Substitutions in a nanobody directed against an IrrE N-terminal-like domain

The binder covered a surface of strands and adjoining loops on a bacterial IrrE N-terminal-like domain-containing protein. The strands presented aromatic and aliphatic side chains, while the loops mixed hydrophobic, polar and charged ones. All structures and outcomes described here were computed, and none was measured.

Target sequence: MNIAKRKALEIVNQYGSNLQDILDAESIGIIEYPLVDRLKELYFGDFIVLKVGLPESERKELIAHALGHHFLHAGNHLAASSGAYSWDKLQERQAEVFAAYLLMPKLRLTTRHFQTSISNLVEDYGITEKFAGFRLKLLEAYKQ

Starting nanobody sequence: EVQLVESGGGLVQAGGSLRLSCVASGINIENDALAWYRQPPGNERDWVATIVADITKYADSVKGRFTVSRDNAKNTLYLQMNSLEPEDTATYYCWDLSRIIWGQGTLVTVSS

Residues were numbered sequentially along each chain, not by an antibody scheme. In the starting model, binder CDR2 lay across target I31, Y33, L42, F44 and V49, with further contacts from CDR1, CDR3 and the framework. Each mutant was made from, and compared with, the best binder so far, termed the reference.

The predicted outcome of N31F/I55W/K57S was no real change in binding. In CDR1, F31 gave up a hydrogen bond to target Y33 and only grazed the surface. In CDR2, W55 kept target I31 and exchanged F44 for Y33 and F47, while S57 replaced a salt bridge to target D46 with a hydrogen bond to the F44 backbone. Gains and losses may have cancelled, and the starting design remained the reference.

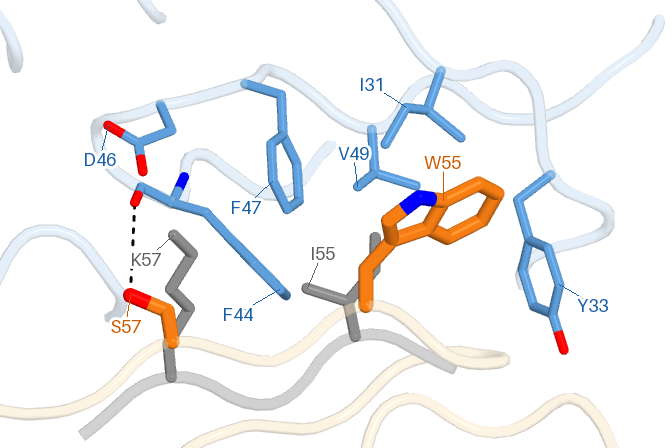
I55W and K57S are shown near target I31, Y33, F44, D46 and F47, with old side chains gray, new ones orange and target residues blue. Dashes in these pictures mark polar contacts in a single prediction; the text counts only contacts that most of the models share.

In comparison to the reference, the binder carrying V52Q/I55T/L97P showed a large loss of predicted affinity. Binder V52 had nestled among target Y33, L42, F44 and V49, I55 against target I31 and F44, and L97 against target L78. The mutant could not be placed reliably. Polar side chains probably suited this hydrophobic patch poorly, although proline might also have distorted CDR3.

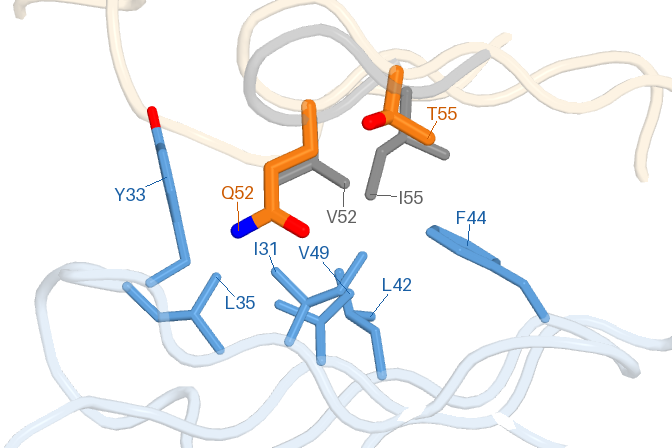
V52Q and I55T are laid onto the earlier pose beside target I31, Y33, L42, F44 and V49.

D32M/I55E was predicted to render the binder less potent at binding the target. Binder D32 had only brushed target V36, whereas I55 had rested on target I31 and F44. No dependable pose emerged, but the cost of burying a carboxylate against those nonpolar residues was a plausible cause.

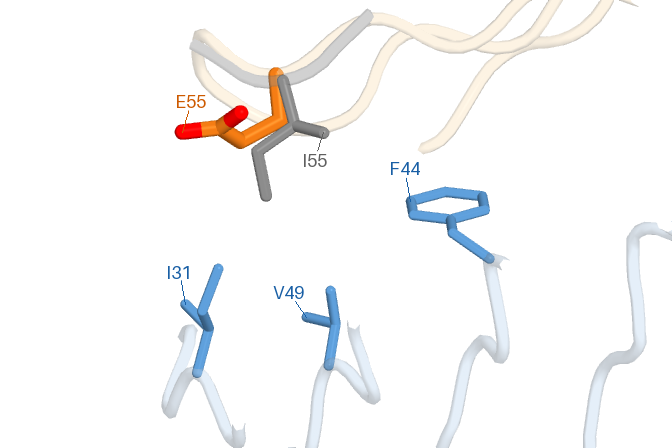
I55E is laid onto the earlier pose beside target I31, F44 and V49.

For W95F/S98D/R99K, the prediction in short was worse binding. In CDR3, W95 had leaned on target A84, while S98 and R99 had skimmed the target loop around V36 and D37. The new contacts were uncertain. An aspartate near target D37 might have been repelled, and the smaller ring at binder position 95 might have covered less surface.

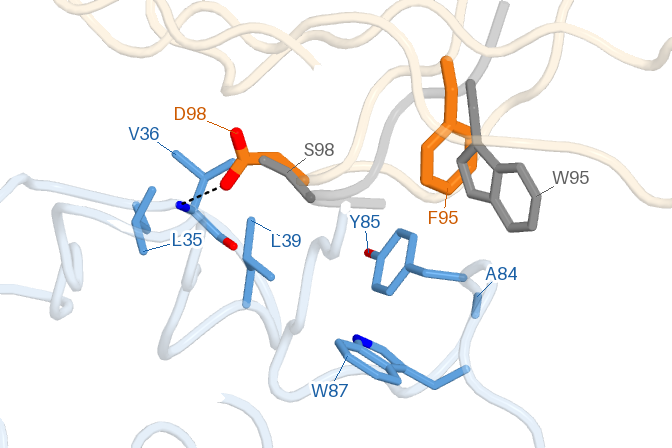
S98D and W95F are shown with target V36, L39, A84, Y85 and W87.

The modelled outcome of N31Y/I55L was a gain in binding. Binder Y31 traded the hydrogen bond to target Y33 for packing against Y33 and P34, and L55 reached target F47 while keeping I31 and F44. The pose shifted: binder K57 lost its salt bridge and took over contact with target L78 from binder L97, and framework Y37 stopped packing against target Y85. Broader hydrophobic contact probably outweighed these losses, though neither substitution was tested alone. This mutant became the reference.

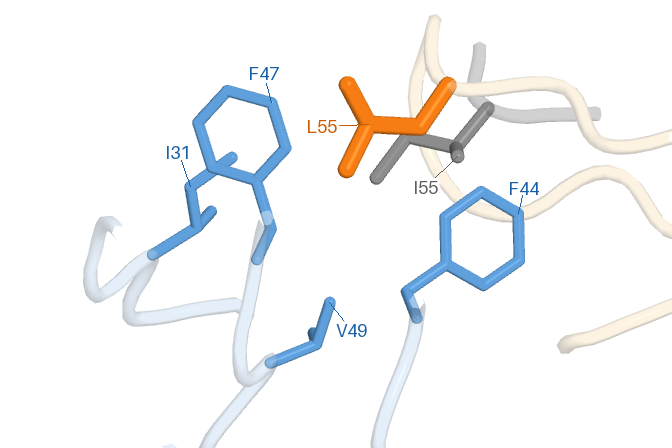
I55L is shown with target I31, F44, F47 and V49.

Compared with the new reference, the binder carrying E30A/A53R showed a large loss of computed affinity. Binder position 30 kept its backbone hydrogen bond to target Y33, and R53 lay against Y33 as the alanine had. Binder K57 left target L78 and regained its salt bridge, and binder W95 met target Y85. These contacts did not explain the loss.

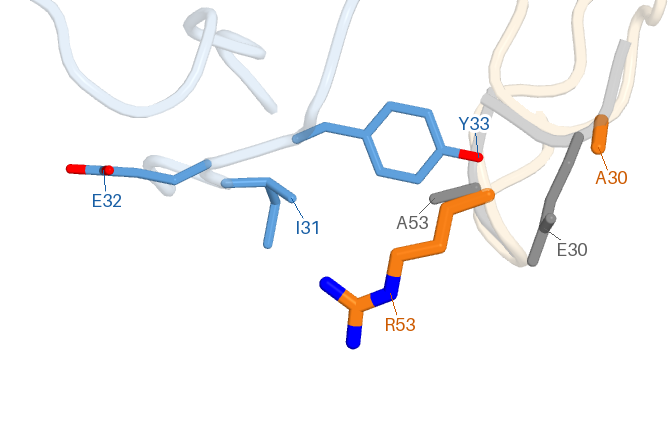
A53R and E30A are shown with target I31, E32 and Y33.

N28S/E30A/A53R was expected to make the binder far less potent at binding than the reference. Binder N28, in CDR1, had made no lasting contact, while E30 and A53 had both engaged target Y33. The mutant had no trustworthy pose, and adding N28S evidently did not rescue the other two substitutions.

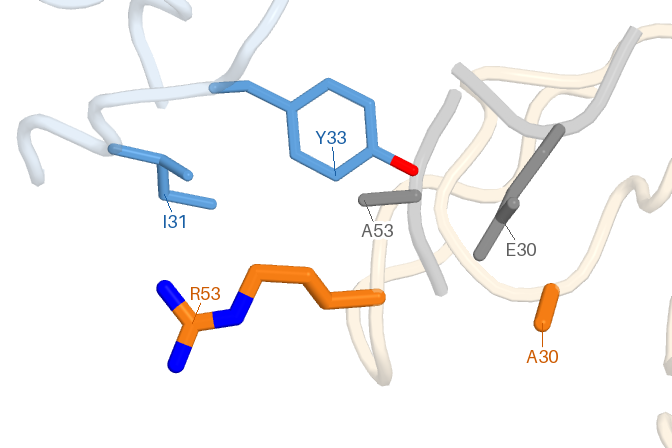
A53R and E30A are shown beside target I31 and Y33.

For E30A/A53R/I100D, the prediction was better binding. Binder A30 retained the backbone hydrogen bond, and R53 contacted target I31 as well as Y33. In CDR3, where I100 had lacked a steady partner, D100 lightly touched target R38. Binder W47 and K57 moved from target L78 to A84 and Y85, respectively, and K57 recovered its salt bridge to target D46. Because E30A/A53R alone had fared badly, I100D made the difference in this background. Attraction to target R38 or a restored charge balance may have contributed, but so faint a contact left the cause open. All three substitutions entered the reference.

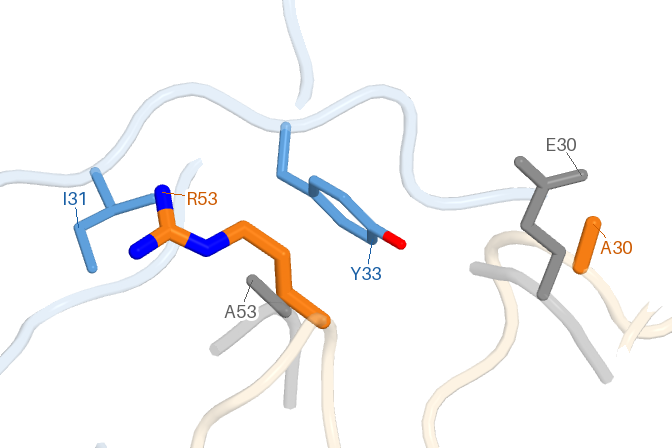
A53R and E30A are drawn with target I31 and Y33.

The predicted outcome of S98H/D100E was a large loss of binding. In the reference, binder S98 sat against target L39, with D100 at the edge of target R38. The mutant's position was unresolved. Both replacements were larger, so CDR3 may have had too little room for them beside this target loop.

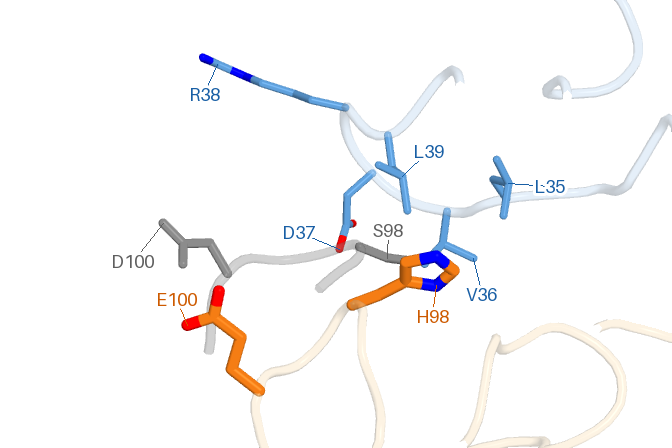
S98H and D100E are shown with target V36, D37, R38 and L39.

Relative to the reference, the binder carrying Y31L/V52F/R99S showed a steep drop in predicted affinity. Binder Y31 had covered target Y33 and P34, V52 had occupied the middle of the hydrophobic patch, and R99 had lain along target V36 and D37. No reliable complex was obtained. Phenylalanine may have overfilled the space that held valine, while the other substitutions may have removed useful packing.

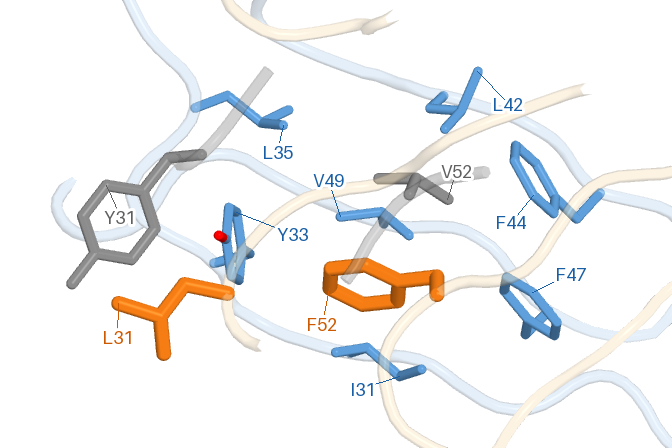
V52F and Y31L are shown with target I31, Y33, L42, F44 and V49.

T56N/K57R was predicted to leave the binder much less potent at binding. Binder T56 had only marginal contact with target F44, but K57 had lain against target F44 and Y85 while pairing with D46. Arginine preserved the charge, yet its broad guanidinium group may have fitted less well. With no credible pose, an effect of T56N could not be excluded.

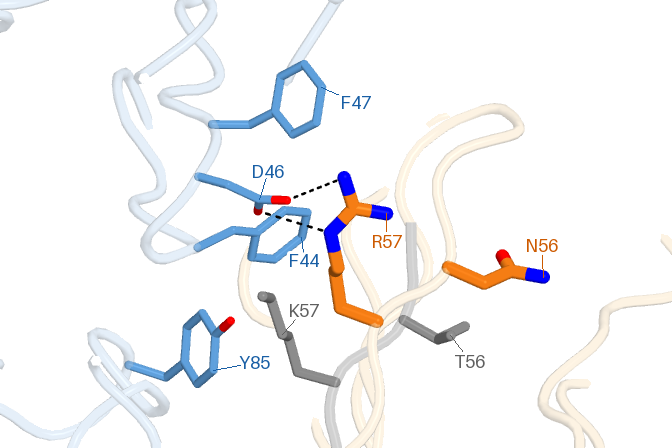
K57R and T56N are shown with target F44, D46, F47 and Y85.

For Y31H/L55V/R99Q, the computed result was much worse binding. The original side chains had met three parts of the target: Y33 and P34, the I31, F44 and F47 cluster, and V36 and D37, respectively. The mutant could not be positioned with confidence. Each replacement was smaller, so packing may have thinned at all three sites.

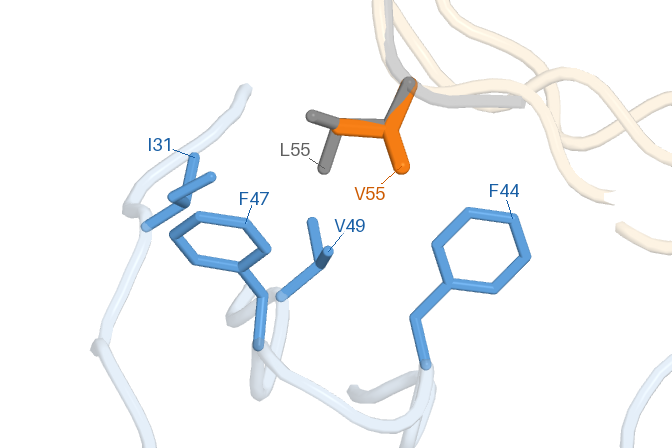
L55V is laid onto the earlier pose beside target I31, F44, F47 and V49.

The modelled outcome of A35V/R53K/L55H was a large loss of binding. Binder A35 had no consistent target contact, whereas R53 and L55 had both met target I31 and neighbouring aromatic rings. The new contacts could not be established. A polar histidine probably matched that surface poorly, although the shorter lysine or internal crowding by valine might also have mattered.

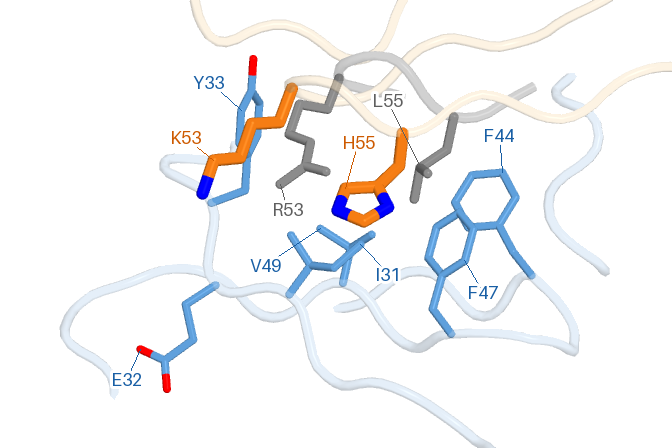
L55H and R53K are shown with target I31, Y33, F44 and F47.

Against the reference, the binder carrying Y31F/D32A/R53G showed a large loss of predicted affinity. Binder Y31 had rested on target Y33 and P34, D32 on target V36, and R53 on target I31 and Y33. No convincing pose was found. Glycine removed a packing side chain and may have loosened CDR2, but its effect could not be separated from the CDR1 changes.

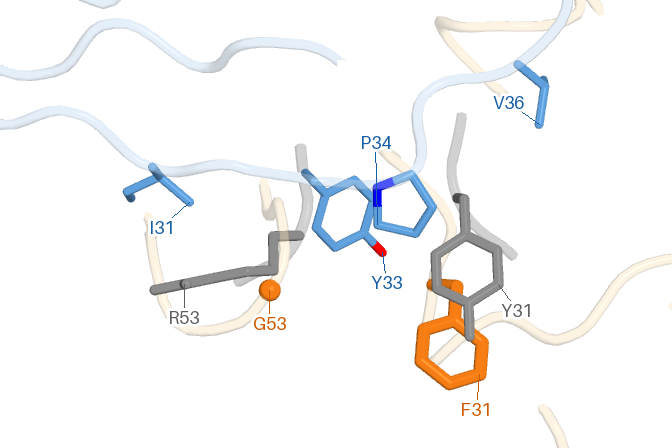
Y31F and R53G are shown with target I31, Y33, P34 and V36.

N28S/D32S was predicted to render the binder more potent at binding the target. Binder position 28 still had no steady contact, S32 only brushed target V36 where D32 had packed against it, and binder A30 lost its backbone hydrogen bond to target Y33. The contacts therefore did not account for the gain, which might have reflected a change in CDR1 shape or charge. Both substitutions were kept.

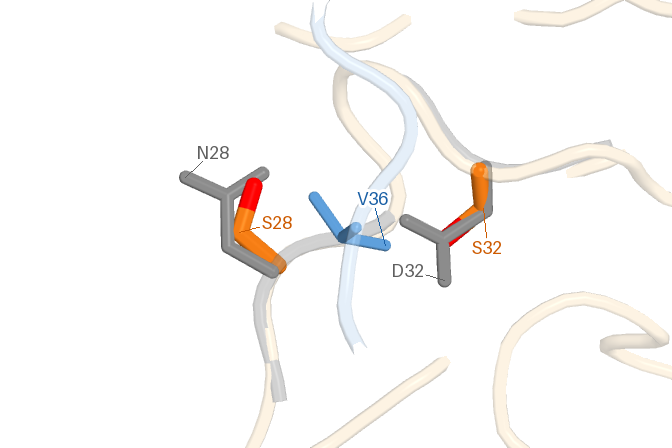
D32S and N28S are shown with target V36.

The best design overall carried N28S/E30A/N31Y/D32S/A53R/I55L/I100D. It was predicted to bind far better than the starting nanobody, and its interface was modelled with confidence.

Final sequence: EVQLVESGGGLVQAGGSLRLSCVASGISIAYSALAWYRQPPGNERDWVATIVRDLTKYADSVKGRFTVSRDNAKNTLYLQMNSLEPEDTATYYCWDLSRDIWGQGTLVTVSS

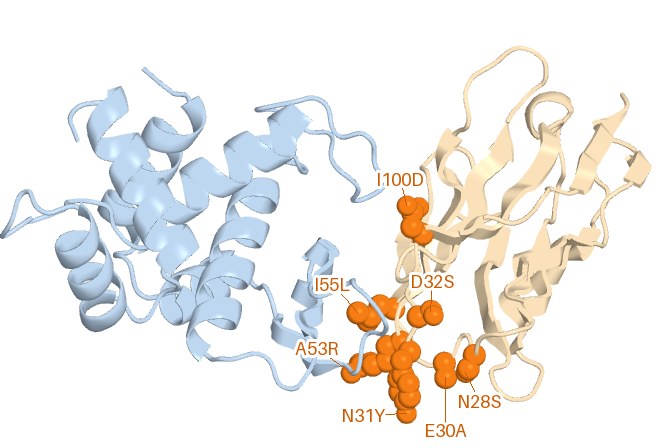
The final complex is shown with the target pale blue, the binder pale orange and side chains that differ from the start as orange spheres.

Taken together, the predictions favored close hydrophobic coverage of the target's strands, mainly by CDR2. A compact valine at binder position 52 sat among target Y33, L42, F44 and V49, a leucine at 55 spanned target I31, F44 and F47, and a tyrosine at 31 covered target Y33 and P34. Binder T50, R53 and K57 added packing, though R53 was favored only in designs that also carried D100. The salt bridge to target D46 appeared dispensable, since one improvement came despite its loss.

Around this core, framework W47 lay on target G83, A84 and Y85, and framework R70 formed a hydrogen bond to target Y33. Binder L97, a small S98 and a long R99 lined the target loop from V36 to L39, and serines at binder positions 28 and 32 were favored as a pair. The predictions disfavored mutants with polar or bulky residues at binder position 52, small, polar or charged residues at 55, or aspartate or histidine at 98. Each of these came with other substitutions, so the preferences at single positions remained inferences.